# A minibinder against the strand edge of a PqqD family protein

An exposed β-strand poses a chemical problem: its backbone can hydrogen-bond to water as readily as to a protein. A binder must replace those bonds while fitting its side chains to the surrounding mixture of nonpolar and acidic groups. Here the target is a PqqD family protein from Sphingomicrobium.

Target sequence: MAKAPLNLTPDTRIRQNQAVPTGRVDGELMALDPKAGEVFGLDPIATIVWDRIGSGTTIAALVEAITQSHDVAPDQCLADILPFLEQAVAAGLVVVEP

Starting binder: MRSISLEGLEISEHGIYSVRLEYIREVIRSLRDIIENDPSLSEKERKKLERILNMLEYVAKEYGLSV

Predicted complex (target, then binder):
Amino acid sequence: MAKAPLNLTPDTRIRQNQAVPTGRVDGELMALDPKAGEVFGLDPIATIVWDRIGSGTTIAALVEAITQSHDVAPDQCLADILPFLEQAVAAGLVVVEP
Amino acid sequence: MRSISLEGLEISEHGIYSVRLEYIREVIRSLRDIIENDPSLSEKERKKLERILNMLEYVAKEYGLSV
């Protein structure tokens, strides 16, 4: 399971992992994994992306939402956020749904 | 930014960073030293490290750790 490559596409549906305790420091997200003894932090742009994921979205819809409120082309937005999304899924902050 | 290698701290190029709580005091001390004393640090890099430091100081305070 964990060995399969993460294959995120615009049709992939993702959501925030609501089981992860989170907080904010100066508007930037922090997340705690008490079992692993780790804390994660998101920079300002990553926090915006995470917030817009919410309780569920396709990646295409996420890109559309971001480009409606930020001056960035959709292809560039997708290219910018995909690596973050891959890392966020690996960290357990974002969940891929069927 | 030049490669910063601190035990217990992982910084991604893509907006996520993580700290293992058992190293949080050492990471905080090291970041303070780098921010104060590293002449090669650009202003953009300094601000990034300052944000990380601020987050970690908050976490340490919430866990009652002396830093």
């Amino acid at each position: 399971m964990a060995k399969a490559p993460l294959n995120l596409t615009p049709d992939t549906r993702i959501r925030q992992n609501q089981a992860v305790p989170t907080g904010r420091v100066d508007g930037e997200l922090m997340a705690l994994d008490p079992k692993a003894g780790e804390v994660f932090g998101l920079d300002p742009i990553a926090t915006i992306v995470w917030d817009r994921i919410g309780s569920g979205t396709t990646i295409a819809a996420l890109v559309e939402a971001i480009t409606q409120s930020h001056d960035v082309a959709p292809d560039q937005c997708l290219a910018d956020i995909l690596p973050f999304l891959e890392q966020a899924v690996a960290a357990g902050l974002v969940v891929v749904e069927p | 930014m030049r490669s910063i290698s601190l035990e217990g701290l992982e910084i991604s190029e893509h907006g996520i960073y993580s700290v293992r709580l058992e190293y949080i005091r050492e990471v905080i001390r090291s970041l303070r030293d780098i921010i104060e004393n590293d002449p090669s640090l650009s202003e953009k890099e300094r601000k990034k490290l300052e944000r990380i430091l601020n987050m970690l100081e908050y976490v340490a305070k919430e866990y009652g750790l002396s830093v």

All structures and binding outcomes here come from prediction, with nothing measured. Target residues are labelled as such, and all others belong to the binder.

The 67-residue binder starts with Gly15, Tyr17, Val19 and Leu21, in and around its second strand, making backbone hydrogen bonds to target Asp43, Gly41, Val39 and Gly37. The preceding loop meets a target helix, while the binder's second helix covers target Val25 and Met30. Each round alters the parent, meaning the best design so far.

## The second strand and second helix

In round 1, the variant with Arg20 to His and Arg51 to Glu is predicted to engage the target far less strongly than the parent. Arg20 on the strand originally rests against target Glu38, and Arg51 on the helix forms a salt bridge with target Glu28. The variant has no reliable placement, but removing positive charge and setting one carboxylate near another is a plausible cause.

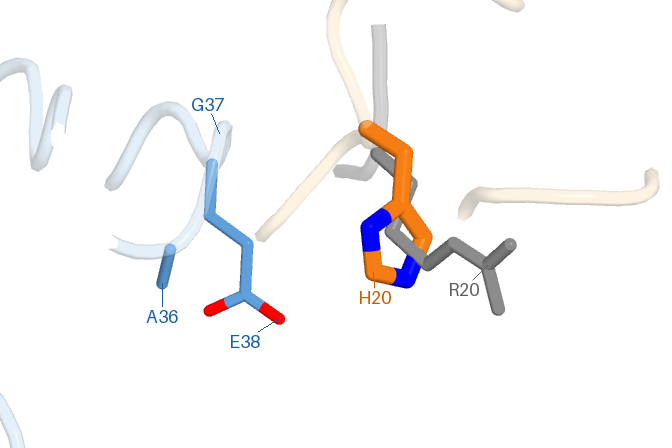
Arg20 to His near target Gly37 and Glu38, with the old side chain gray, the new one orange and target residues blue. Each close-up shows one of several predicted models, with close polar atoms joined by dashes; some don't hold up in repeat predictions, and the text doesn't count them.

Round 2, Ile16 to Met with Val59 to Trp, is predicted to reduce affinity sharply. In the parent, Ile16 nestles against target Phe84, Gln87 and Ala88, and Val59 touches target Met30. No trustworthy complex emerges. Flexible methionine may fit less well than branched isoleucine, or tryptophan may be too bulky.

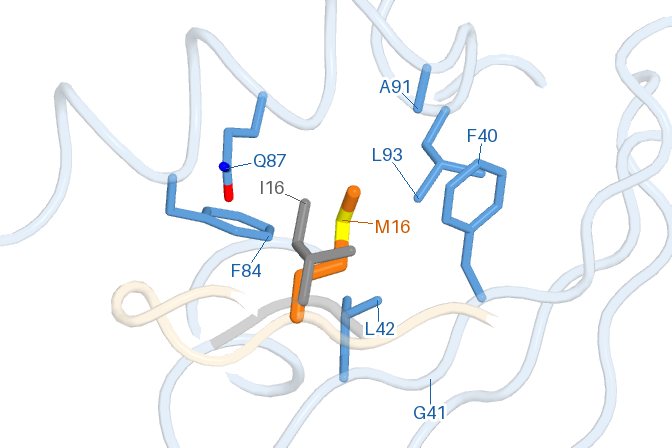
Ile16 to Met among target Leu42, Phe84 and Gln87.

Following His14 to Tyr, Val19 to Ala and Met55 to Gly in round 3, the binder is expected to bind more strongly, and it becomes the parent. Tyr14 keeps the loop's contacts with target Pro83, Phe84 and Gln87, and Ala19 keeps the backbone bond to target Val39. Gly55 gives up nearly all of methionine's packing against target Val25 and Met30.

Elsewhere, Ile16 now reaches target Leu42, Tyr17 reaches target Met30, and Leu21 reaches target Leu32. Trimming side chains may let the strand settle more snugly, although no single substitution can take the credit.

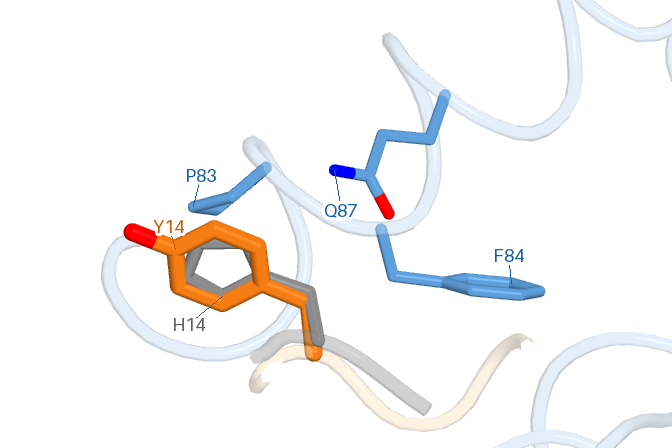
His14 to Tyr beside target Pro83, Phe84 and Gln87.

## Around target Met30 and Gly41

Round 4 brings Tyr17 to Leu and Gly55 to Phe, and the takeaway is that predicted binding deteriorates badly. The parent's Tyr17 lies against target Met30 and Gly41, while Gly55 only grazes the surface. With no dependable pose, the lost ring and the added helical bulk both remain suspects.

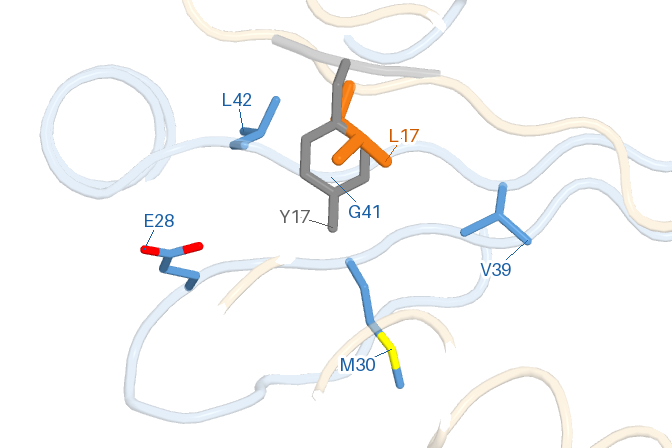
Tyr17 to Leu near target Met30 and Gly41.

In round 5, Tyr17 to Ser, Ala19 to Val and Asn54 to Lys together appear highly detrimental to modelled binding. The backbone bonds at 17 and 19 survive, and Lys54 turns a hydrogen bond with target Asp26 into a salt bridge. However, the small serine loses tyrosine's packing, and Ile16 leaves target Leu42. Strand pairing alone seems insufficient.

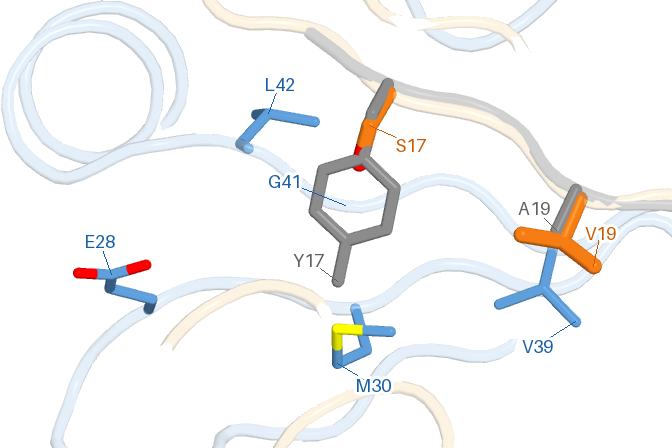
Tyr17 to Ser and Ala19 to Val opposite target Met30, Val39 and Gly41.

Round 6's variant, Tyr17 to Val with Tyr58 to Phe, is computed to engage the target much less strongly than the parent. Phe58 still touches target Val25 from the helix. Val17 keeps its backbone bond but loses the packing on target Met30 and Gly41, and Ile16 again leaves target Leu42. Valine suits strands, yet probably lacks the reach of a ring.

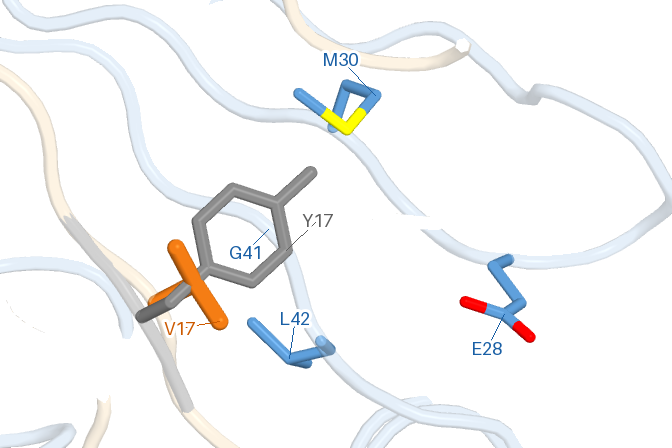
Tyr17 to Val near target Met30, Gly41 and Leu42.

## The paired strand and its flanks

Ala19 to Phe with Arg51 to Asn, in round 7, is predicted to reduce affinity greatly. The bound arrangement is uncertain. Phenylalanine could crowd the backbone pairing with target Val39, and short, neutral asparagine cannot reproduce the salt bridge to target Glu28.

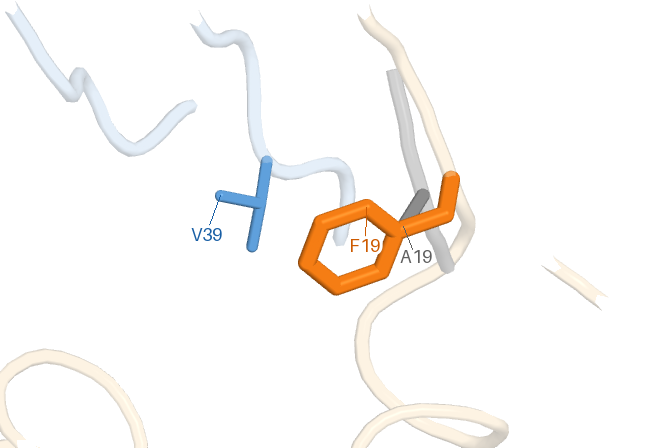
Ala19 to Phe beside target Val39.

After Ser12 to Tyr and Tyr14 to Ile in round 8, the binder is expected to bind far more weakly. Tyr12 leans on target Gln87 where serine makes a hydrogen bond, and Ile14 touches the same target residues as Tyr14. The cost may lie in the lost bond, or in exchanging a flat ring for a branched side chain.

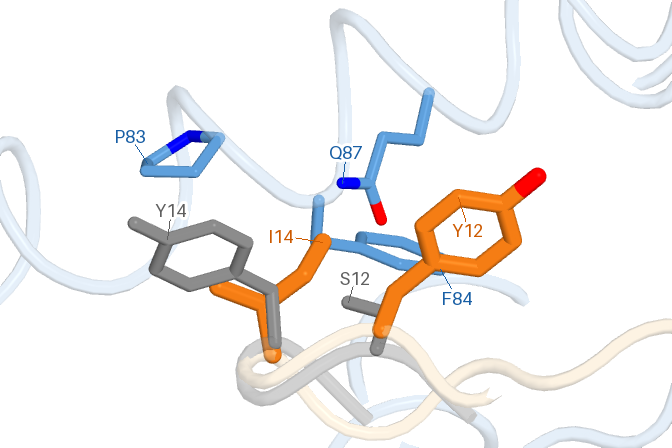
Tyr14 to Ile and Ser12 to Tyr beside target Pro83, Phe84 and Gln87.

The takeaway for round 9, with Tyr14 to Ile, Tyr17 to Ala and Gly55 to Met, is that computed binding deteriorates steeply. The variant cannot be placed with confidence. It lacks the rings that meet target Phe84 and Met30 in the parent and refills position 55, any of which could contribute.

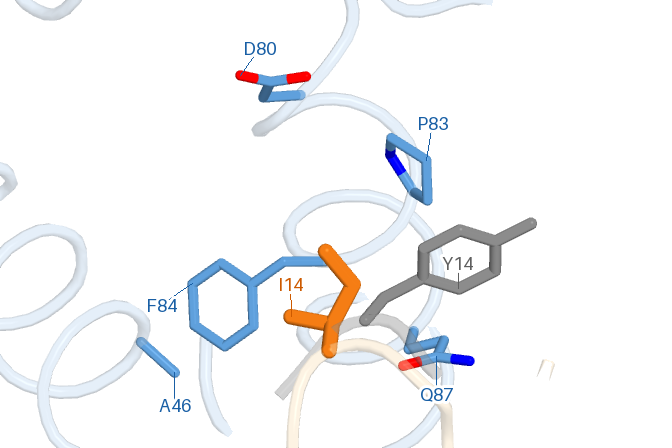
Tyr14 to Ile near target Pro83, Phe84 and Gln87.

In round 10, Tyr17 to Ser with Gly55 to Val appears very damaging to predicted binding. Again the geometry is unresolved. Adding a nonpolar group to the helix near target Met30 apparently does not make up for removing the strand's ring.

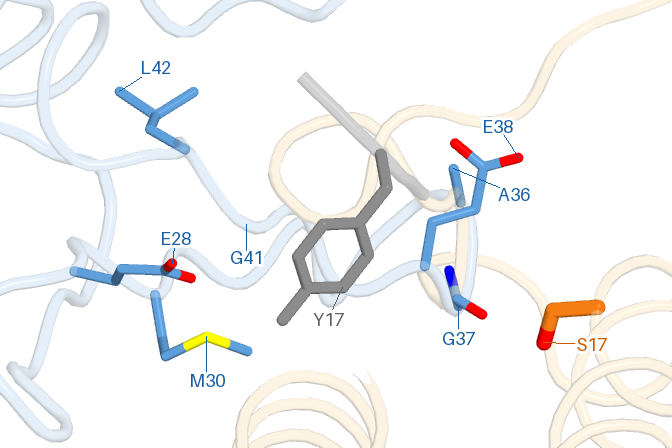
Tyr17 to Ser near target Met30 and Gly41, with the variant overlaid on the parent's pose.

## The helix beside target Val25 and Asp26

Round 11's variant, Glu7 to Pro with Asn54 to Lys, is predicted to engage the target more strongly than the parent, and both substitutions carry forward. Where Asn54 offers a hydrogen bond to target Asp26, Lys54 forms a salt bridge and also lies against target Val25 and Asp26. Its hydrocarbon stem and charged tip suit this mixed patch.

Position 7 makes no lasting target contact before or after, though proline might stiffen its loop. Lys54 is the likelier contributor, but its presence in round 5 shows that it does not guarantee a gain.

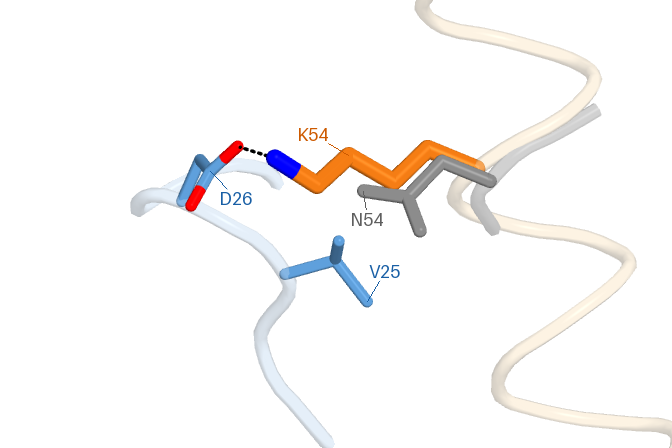
Asn54 to Lys beside target Val25 and Asp26.

Round 12 combines Tyr17 to Ser, Glu36 to Lys and Tyr58 to Phe, and is predicted to reduce affinity sharply against the new parent. Position 36, on the first helix, has no stable target contact, and Phe58 stays on target Val25. Ser17 retains only its backbone bond. New packing by Tyr14 on target Gln87 and Arg51 on target Glu28 does not compensate.

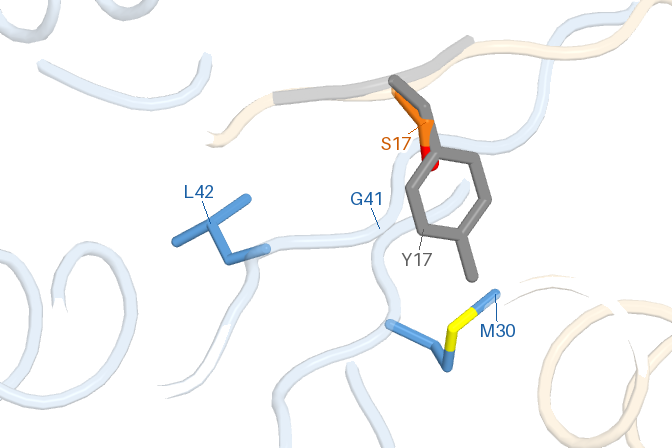
Tyr17 to Ser near target Met30, Gly41 and Leu42.

With just Tyr17 to Ser and Tyr58 to Phe in round 13, the binder is modelled to bind far more weakly. Packing at position 17 disappears again, while Phe58 keeps its contact. A large loss therefore does not require Lys36.

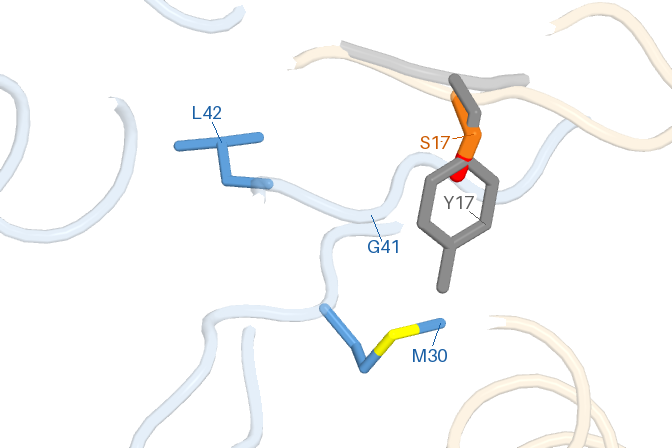
Tyr17 to Ser facing target Met30, Gly41 and Leu42.

## The loop and the surface around target Phe40

Round 14 pairs Glu13 to Pro with Tyr17 to Ser, and predicted binding deteriorates, though less severely. Loop position 13 has no persistent target contact either way, so the lost packing on target Met30 and Gly41 is the likely cause. The milder drop suggests that Phe58 adds a cost in round 13, or that Pro13 offsets one here.

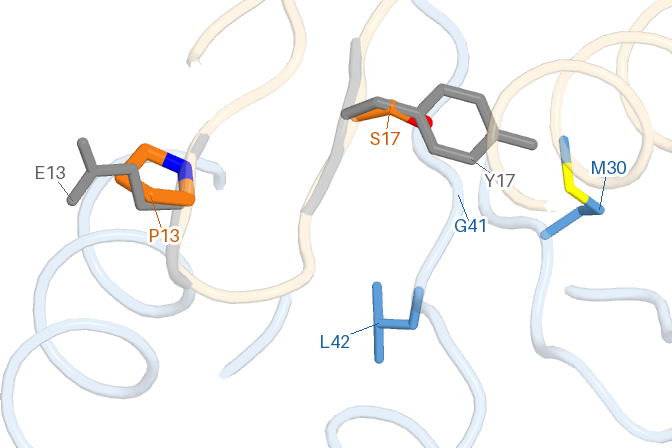
Tyr17 to Ser and Glu13 to Pro, with target Met30, Gly41 and Leu42.

Tyr17 to Ser with Ala19 to Phe, in round 15, appears strongly detrimental to computed binding. Both positions make backbone bonds in the parent, but the variant finds no convincing pose. A ring opposite target Val39 seems no replacement for one opposite target Gly41.

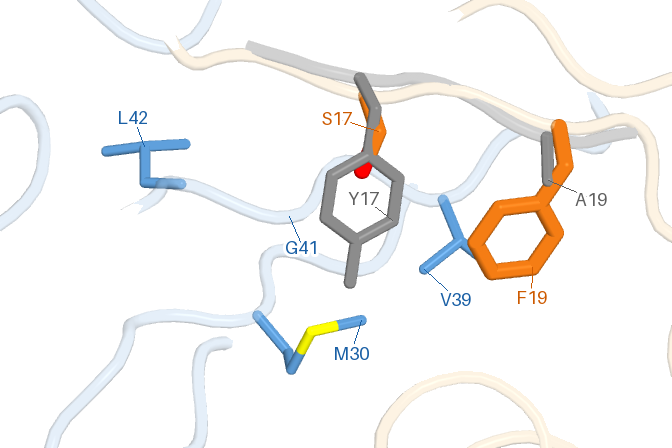
Tyr17 to Ser and Ala19 to Phe near target Met30, Val39 and Gly41.

Round 16's variant, with Ser12 to Gln, Ser18 to Leu and Arg51 to Ile, is expected to engage the target much less strongly than the parent. The original residues hydrogen-bond to target Gln87, rest on target Phe40 and pair with target Glu28, respectively. Isoleucine cannot form a salt bridge, but without a reliable structure the cause stays open.

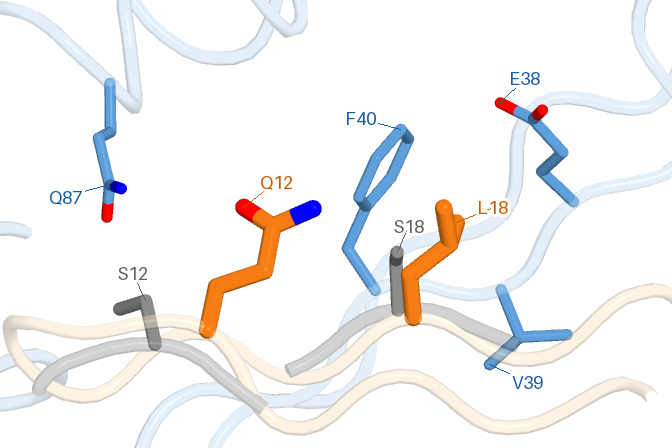
Ser18 to Leu and Ser12 to Gln near target Phe40 and Gln87.

In round 17, Tyr14 to Phe with Gly55 to Phe is predicted to reduce affinity greatly. Phe14 preserves the contacts with target Pro83 and Phe84. Phe55 spreads over target Met30, Val39, Phe40 and Gly41, and Tyr58 gains contact with target Met30 while Tyr17 loses it. The new ring may displace Tyr17, which also misses target Met30 when position 55 is methionine.

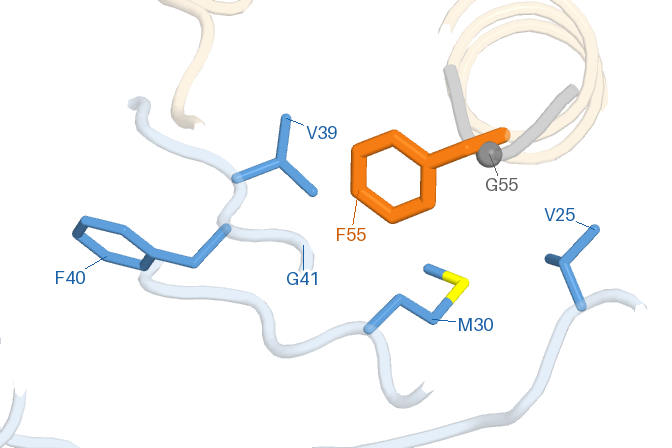
Gly55 to Phe among target Val25, Met30, Val39, Phe40 and Gly41.

## The whole interface

The best design comes from round 11 and is predicted to bind far better than the start. It carries Glu7 to Pro, His14 to Tyr, Val19 to Ala, Asn54 to Lys and Met55 to Gly.

Final binder: MRSISLPGLEISEYGIYSARLEYIREVIRSLRDIIENDPSLSEKERKKLERILKGLEYVAKEYGLSV

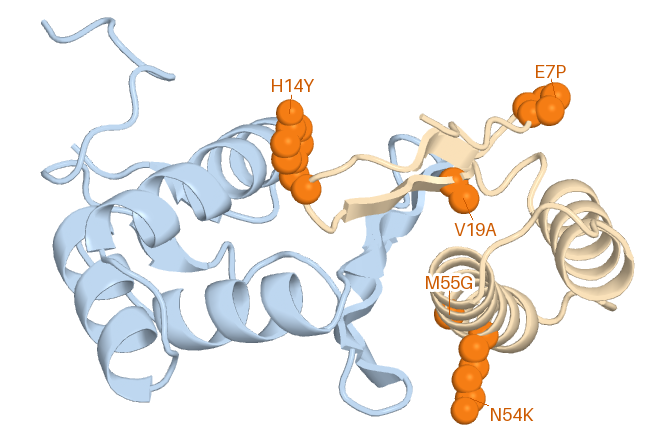
The final complex, with the target pale blue, the binder pale orange and side chains that differ from the start as orange spheres.

The predictions favor a strand paired with the target backbone from Gly37 to Asp43, supported by binder Tyr17 over target Met30 and Gly41. Against the target helix, they favor a small hydrogen-bonding residue at 12, tyrosine at 14 and branched, nonpolar isoleucine at 16. They also favor positive side chains at 20, 51 and 54, facing target Glu38, Glu28 and Asp26, with Tyr58 retained on target Val25.

Because the substitutions come in groups, each preference is an inference. Taken together, the predictions argue against removing the ring at 17, giving up the positive charges, or adding bulk at 19 and 55, where alanine and glycine seem to leave room for their neighbors to pack.